The starting design is a 79-residue minibinder that lays its β-strands against the strands of its target, small ribosomal subunit protein uS17 from Delftia acidovorans.

Starting binder: GVPFYTNFYADPDVIVLNVYDKDYVEIGIYIFDPDDGKIRMVVFENPEIKLSREERREVFRRAGRIFRRKLEEYLREHQ

Target: MTEAKKSLKRTLIGKVVSDKRAKTVTVMVERRVKHPIYDKIMIKSSKYHAHDEQGEYKLGDVVEITESRPLSKTKNWVATRLVQKAALV

Structure prediction before any mutation:
């Protein structure tokens, strides 16, 4: 029986923009919003602190973060999946 | 030259430049790594990107110069 789901937890996809803190990555999530009147694309950005227990995600990686119980006031996300490995120069 | 947009974001822990085509489709990001002092570039794979390989190279070259200038200004001001 596979009825147990995580459908109540949100997931987001973003880019690791900092990995300086122990077991924590900072992930920037962007979305494009089309202004309904001016037909202009706007970018909205949000920064999230996500738990990375194994320290496996690095600067520039595109990762999935999943909402969890609050670990602190600013950390209620967990980095759960690598979406794209950084292609660094 | 090829039109594009950038967005520079900086705070004490995060210094990046997001790079977009003329339609605001994200094509890459420049990230400053404070551990080794290097600038890292990530190229995105996205079927919405309409730029040719050559056009993307031009945009990244120009965006890289913008990032280096803004990064130098930020570091000078915030040591």
């Amino acid at each position: 029986m596979t009825e147990a789901k995580k459908s109540l937890k949100r997931t987001l996809i973003g880019k690791v923009v900092s990995d300086k803190r122990a077991k924590t990555v900072t992930v920037m999530v962007e979305r494009r919003v089309k202004h309904p009147i001016y037909d202009k694309i706007m970018i909205k950005s949000s920064k999230y602190h996500a738990h990375d227990e194994q320290g496996e995600y690095k600067l520039g990686d595109v990762v999935e973060i999943t909402e969890s119980r609050p670990l602190s006031k600013t950390k209620n996300w967990v980095a759960t999946r690598l979406v794209q490995k950084a292609a660094l120069v | 030259g090829v039109p594009f947009y950038t967005n520079f974001y900086a705070d004490p822990d995060v210094i990046v430049l997001n790079v977009y085509d003329k339609d605001y489709v994200e094509i890459g990001i420049y990230i400053f790594d404070p551990d080794d002092g290097k600038i890292r570039m990530v190229v995105f794979e996205n079927p919405e990107i309409k730029l040719s390989r050559e056009e993307r190279r031009e945009v990244f070259r120009r965006a890289g110069r913008i990032f280096r200038r803004k990064l130098e200004e930020y570091l000078r001001e915030h040591q």

Binder Val14 and Val16 rest on target Val17, and binder Tyr9 leans on target Met28. The binder's Glu26, Ile29 and Phe44 gather around target Lys15, while its Asn18 and Tyr20 hydrogen-bond to target Glu30.

Nothing here was measured: all structures and outcomes are computational predictions. Each design mutates the best sequence so far, the incumbent, and is compared with it.

## Design 1: D11P/F32Y

Binder Asp11, in the first strand, forms a salt bridge with target Lys47; binder Phe32, in the third, has no lasting target contact. Predicted affinity falls, and the complex has no reliable pose. Proline removes the charge and may distort the strand, though either mutation could be responsible.

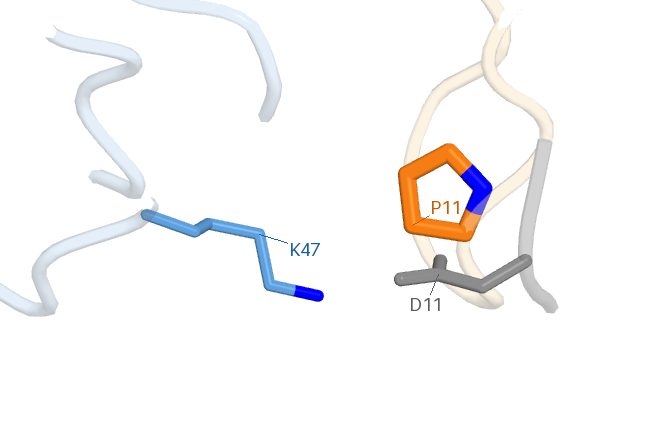
D11P laid onto the earlier pose, with the old side chain gray, the new one orange and target Lys47 blue. Throughout, dashed lines are the polar contacts of just the one model drawn; the text counts only contacts that most of the models share.

## Design 2: Y9W/D13N

The binder's first-strand Tyr9 touches target Met28, while its loop residue Asp13 has no consistent partner. Computed binding goes down. The binder cannot be placed with confidence, so contacts cannot say which mutation hurts.

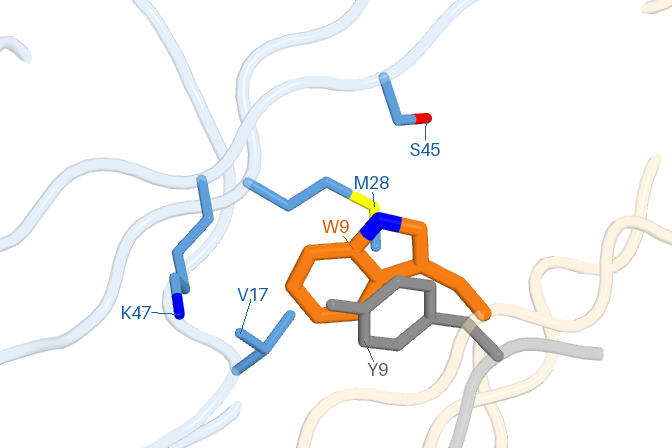
Y9W with target Val17, Met28, Ser45 and Lys47.

## Design 3: Y9M

Methionine replaces the binder ring that lies on target Met28. Predicted affinity falls, again leaving the pose uncertain. A flexible chain may be a poor substitute for tyrosine's particular shape.

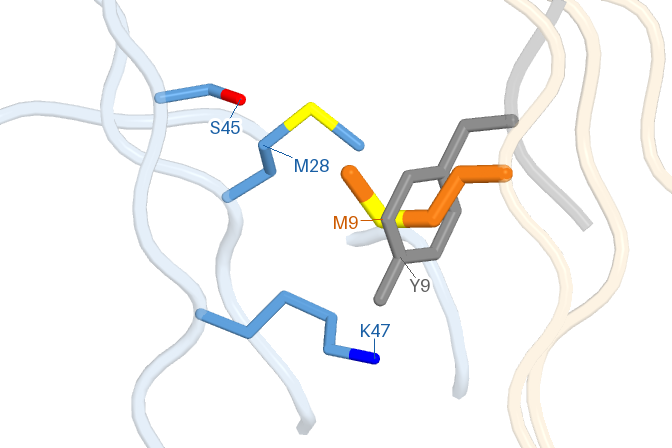
Y9M beside target Met28, Ser45 and Lys47.

## Design 4: E45D

Binder Glu45, in a loop, only grazes target Gln84. Shortening it leaves computed binding about level, and the incumbent stays. Aspartate brushes the same residue, so probably little is at stake.

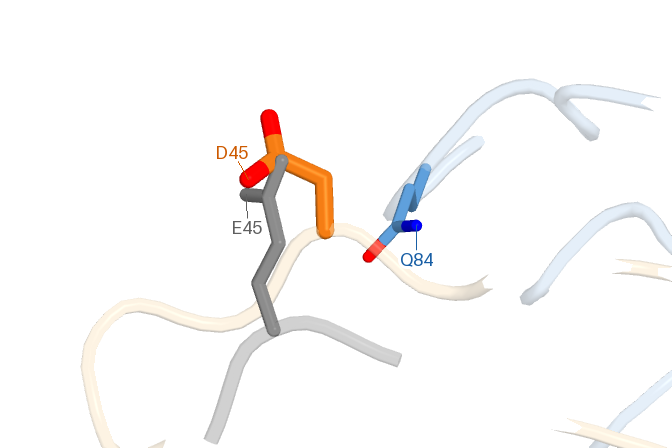
E45D near target Gln84.

## Design 5: I29F

Ile29, in the binder's third strand, sits against target Lys15. With phenylalanine there, predicted affinity rises sharply, making this the incumbent.

The ring keeps that contact and reaches target Gly60. Glycine has no side chain, so it plausibly leaves room for a flat ring to settle against the backbone. Elsewhere, binder Phe44 meets target Val62 and binder Met41 makes a backbone hydrogen bond with target Val89, though binder Val16 leaves target Val17.

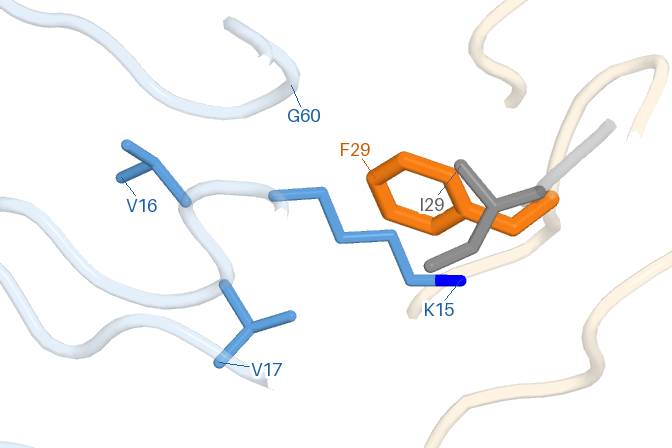
I29F with target Lys15, Val16, Val17 and Gly60.

## Design 6: Y20W

Binder Tyr20 hydrogen-bonds from the second strand to target Glu30. Tryptophan sends computed binding down. It lies against target Glu30 and Ile43 without that bond, and binder Phe44 loses target Val62. Extra bulk apparently cannot replace a well-placed hydroxyl.

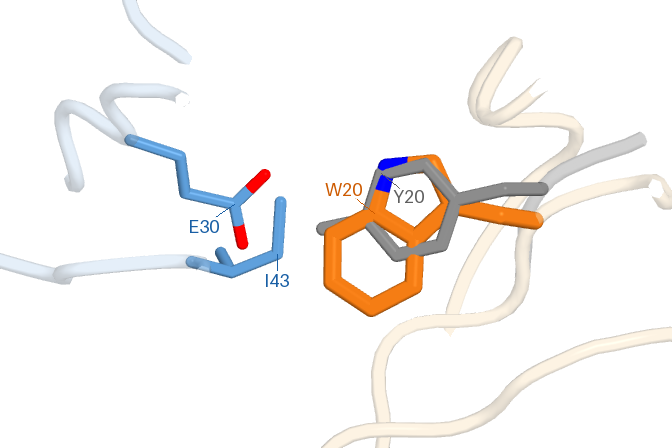
Y20W beside target Glu30 and Ile43.

## Design 7: D13R

In the incumbent, binder Asp13 now makes a salt bridge with target Lys47. When its charge is reversed, predicted affinity falls steeply. The bridge is gone and the arginine sits near target Arg21, where repulsion probably adds to the cost.

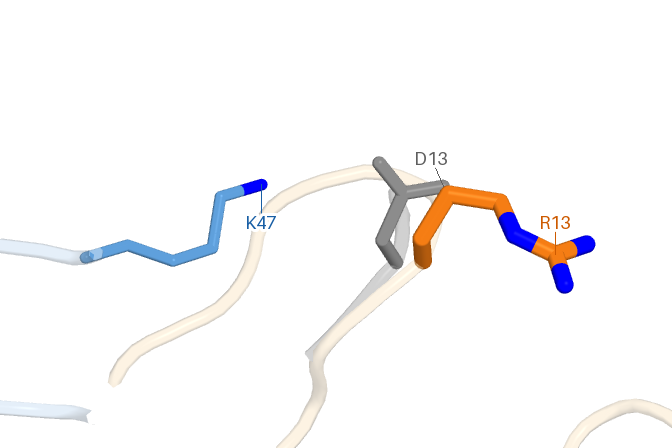
D13R with target Lys47.

## Design 8: N18S

Asn18, in the binder's second strand, hydrogen-bonds to target Lys15 and Glu30. Computed binding goes up with serine, and N18S joins I29F in the incumbent.

Serine keeps the same partners. Binder Asn7 gains hydrogen bonds to target Glu30 and Ser45, and binder Val16 shifts from target Met28 back to Val17. The shorter side chain may let its neighbours fit more closely.

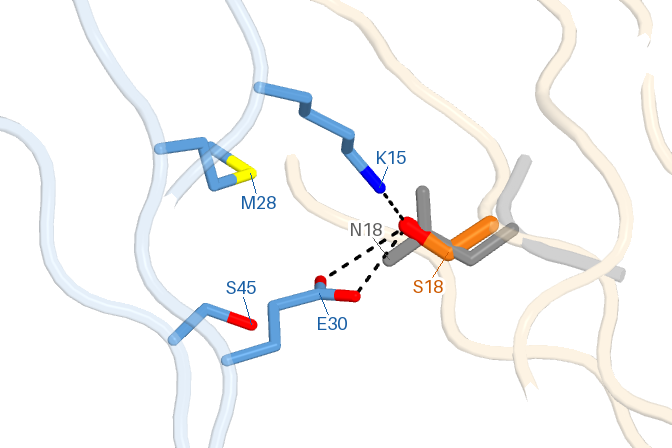
N18S among target Lys15, Met28, Glu30 and Ser45.

## Design 9: F44Y

Binder Phe44 reaches from a loop to target Lys15 and Val62. Adding a hydroxyl leaves predicted affinity essentially unchanged, so the mutation is not kept. Tyrosine hydrogen-bonds to the backbone of target Gly60 and touches target Val62, Gln84 and Ala86, but gives up Lys15. The gains and the loss may cancel.

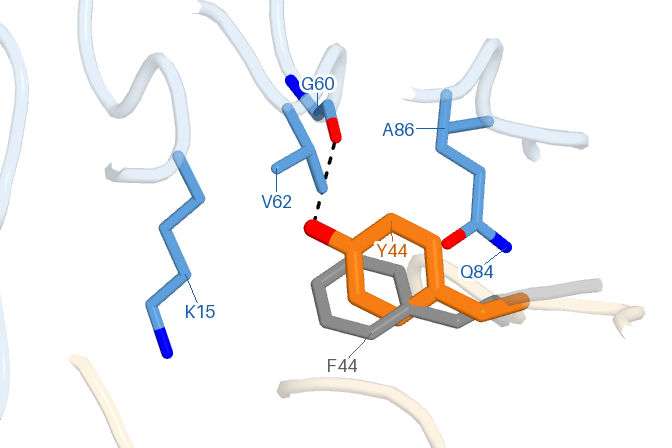
F44Y with target Lys15, Gly60, Val62, Gln84 and Ala86.

## Design 10: V14G/D33E

The binder's second-strand Val14 contacts target Val17 and Lys47, and its third-strand Asp33 pairs with target Lys20. Computed binding goes far down, and no dependable pose emerges. Glycine removes nonpolar surface and tends to loosen strands, making it a suspect, but its effect is not isolated.

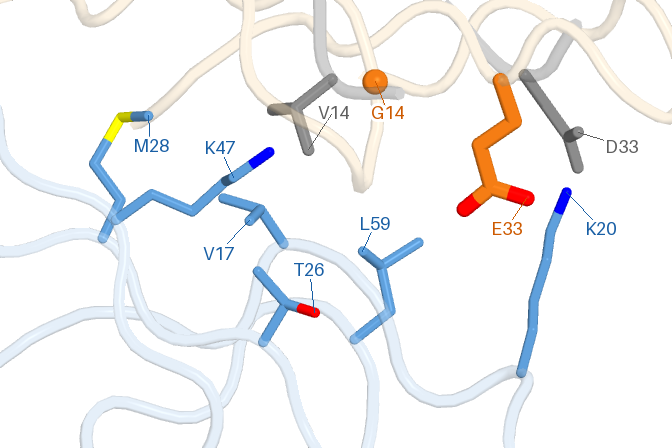
V14G/D33E laid onto the earlier pose, with target residues including Val17, Lys20 and Lys47.

## Design 11: Y9H

Binder Tyr9 now rests on target Met28 and Ser45. Predicted affinity falls with histidine. The smaller ring still touches Met28 and hydrogen-bonds to Ser45, but binder Asn7 loses its own bond to that serine, and binder Asp23 its backbone bond to target Arg32. The new bond seems a poor trade.

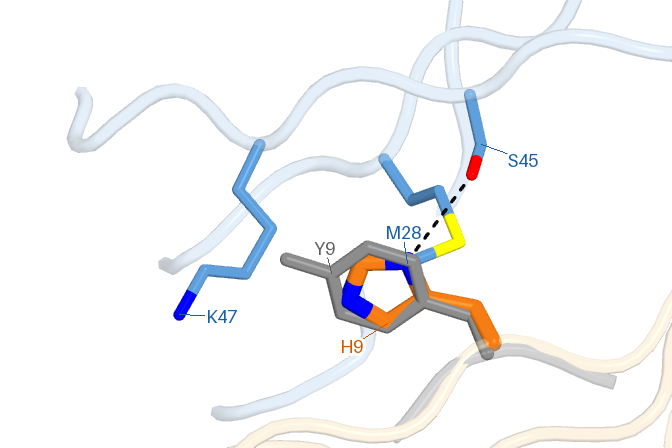
Y9H beside target Met28, Ser45 and Lys47.

## Design 12: I27A/N46M

The binder's third-strand Ile27 makes no regular target contact, and its loop residue Asn46 just skims target Gln84. Together the mutations take computed binding down, even though methionine settles against target Val62 and Gln84. The contacts don't explain this; perhaps alanine weakens the binder's own fold.

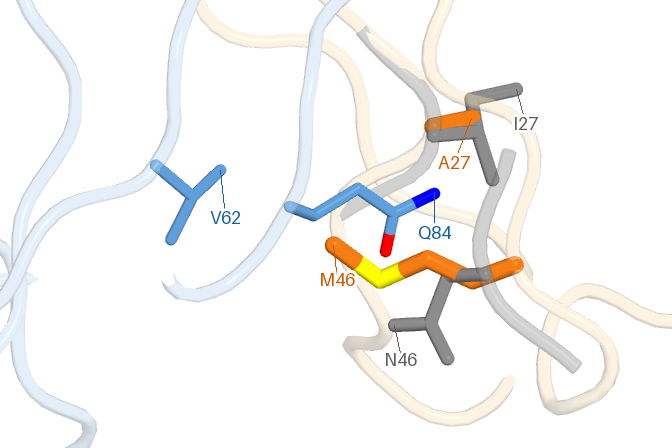
I27A/N46M with target Val62 and Gln84.

## Design 13: F44H

Histidine replaces the binder phenylalanine that lies against target Lys15 and Val62. Predicted affinity falls. The new ring makes only glancing contact with target Gly60, Val62 and Gln84. Since tyrosine is tolerated, histidine is probably too small or too polar for this patch.

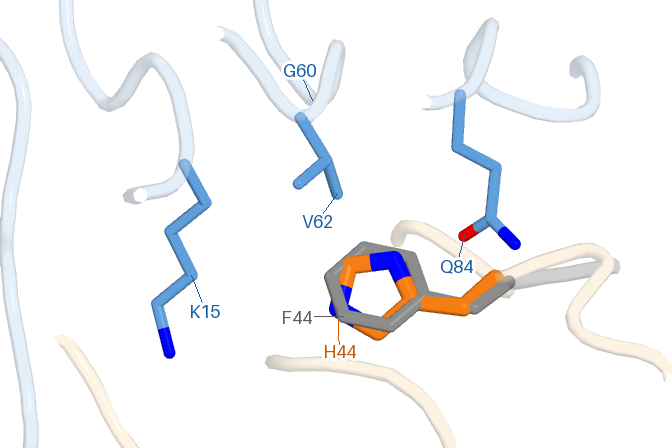
F44H with target Lys15, Gly60, Val62 and Gln84.

## Design 14: V16D

Binder Val16, in the second strand, covers target Val17. Aspartate drives computed binding down sharply, and the binder's placement becomes uncertain. The likely cost is burying a charge against a nonpolar surface.

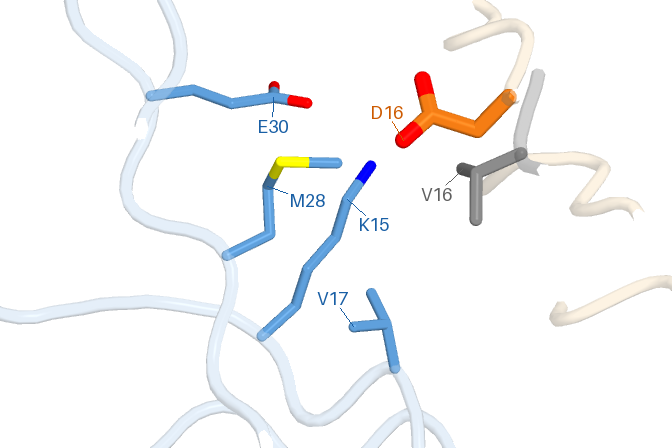
V16D with target Lys15, Val17, Met28 and Glu30.

## Design 15: Y9W/D33E

Binder Tyr9 contacts target Met28 and Ser45, and binder Asp33 bridges to target Lys20. Predicted affinity falls a long way. Glutamate preserves the bridge, while tryptophan adds contact with target Lys47, which binder Val14 loses. Crowding by the larger ring is plausible, but neither mutation is tested alone.

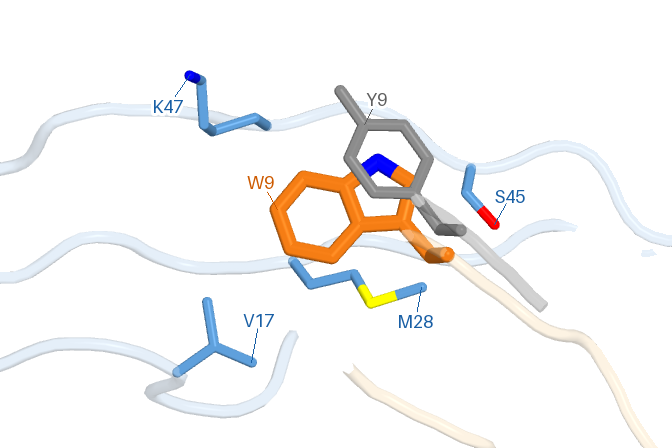
Y9W among target Val17, Met28, Ser45 and Lys47.

## Design 16: D13E/I31V

Binder Asp13 now scarcely reaches target Lys47, and binder Ile31, in the third strand, touches target Val17 and Leu59. Computed binding goes up, and both mutations enter the incumbent.

The glutamate forms a salt bridge with target Lys47 and hydrogen-bonds to target Thr26 and His49. The valine retains target Leu59, while binder Phe29 picks up target Val17. Glutamate's longer reach is an appealing explanation, though the repacking could matter too.

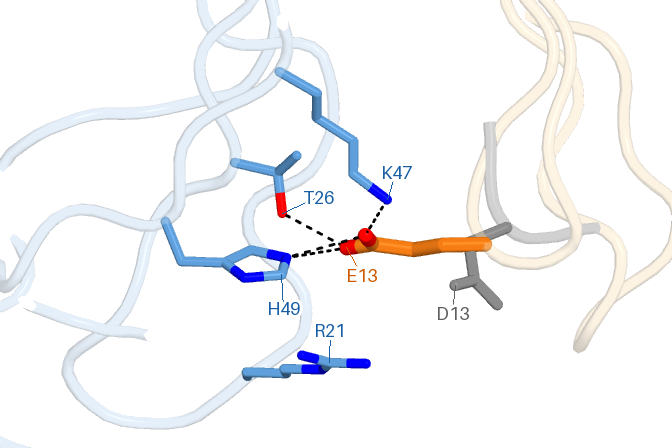
D13E with target Arg21, Thr26, Lys47 and His49.

## Design 17: V16W

Binder Val16 now spans target Val17 and Met28. With tryptophan, predicted affinity falls heavily. The ring keeps those partners and extends to target Lys47, against which binder Glu13 no longer packs. It is probably too bulky for the space between the sheets.

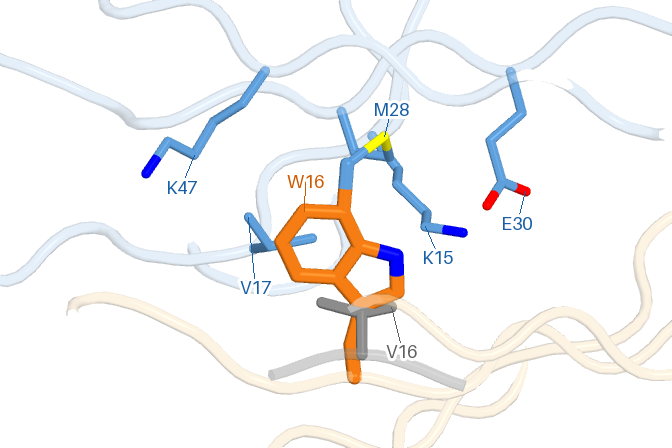
V16W with target residues including Val17, Met28 and Lys47.

## Design 18: V14W

Binder Val14 sits on target Val17. Computed binding goes down steeply when it becomes tryptophan. The ring contacts target Ser18 and Lys47 instead. The binder's Asp11 and Glu13 lose their packing against that lysine, and Glu13 its hydrogen bond to target Thr26, suggesting that the bulk displaces its neighbours.

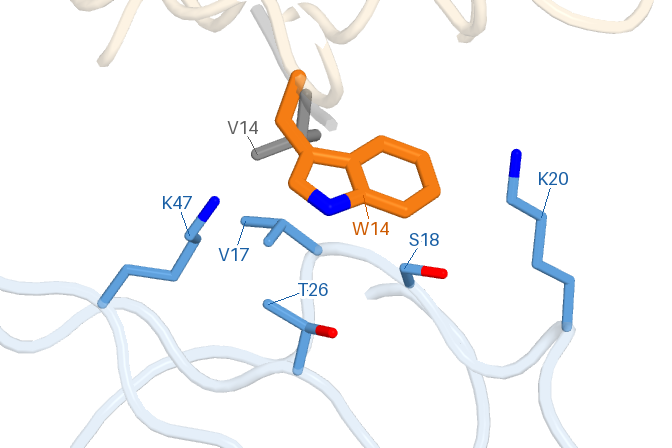
V14W with target Val17, Ser18, Lys20, Thr26 and Lys47.

## The resulting binder

The best overall is design 16, carrying D13E/N18S/I29F/I31V. Its predicted affinity is far above that of the start, and its interface is modelled with confidence.

Final binder: GVPFYTNFYADPEVIVLSVYDKDYVEIGFYVFDPDDGKIRMVVFENPEIKLSREERREVFRRAGRIFRRKLEEYLREHQ

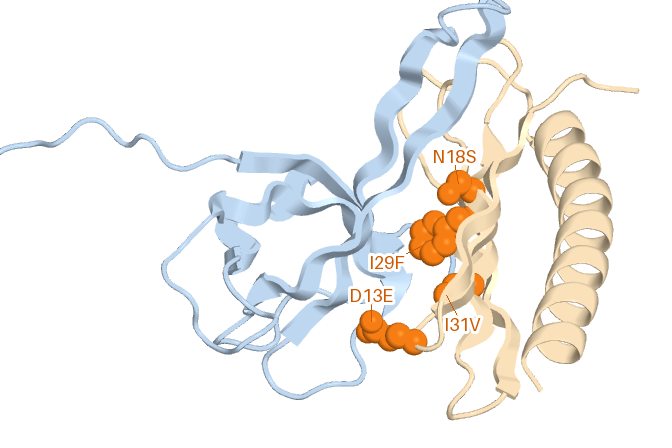
The final complex, with the target pale blue, the binder pale orange and side chains that differ from the start as orange spheres.

The predictions favor a binder with compact nonpolar side chains at positions 14 and 16, over the target's Val17 and Met28 patch; valine beats everything tried there. Around them, they favor particular aromatics: phenylalanine at binder position 29 against target Lys15 and Gly60, tyrosine at 9 against target Met28 and Ser45, and phenylalanine or tyrosine at 44 against target Val62.

For polar contacts, they favor the hydroxyls of binder Ser18 and Tyr20 facing target Glu30, and acidic side chains facing target Lys47 and Lys20. Glutamate does best at binder position 13, at least when paired with valine at 31.

The changes to avoid in the binder, on these predictions, are tryptophan at 14, 16 or 20, a negative charge at 16, a positive charge at 13, and histidine at 9 or 44. Proline and glycine in the contacting strands also look risky, though each was tried only alongside another mutation.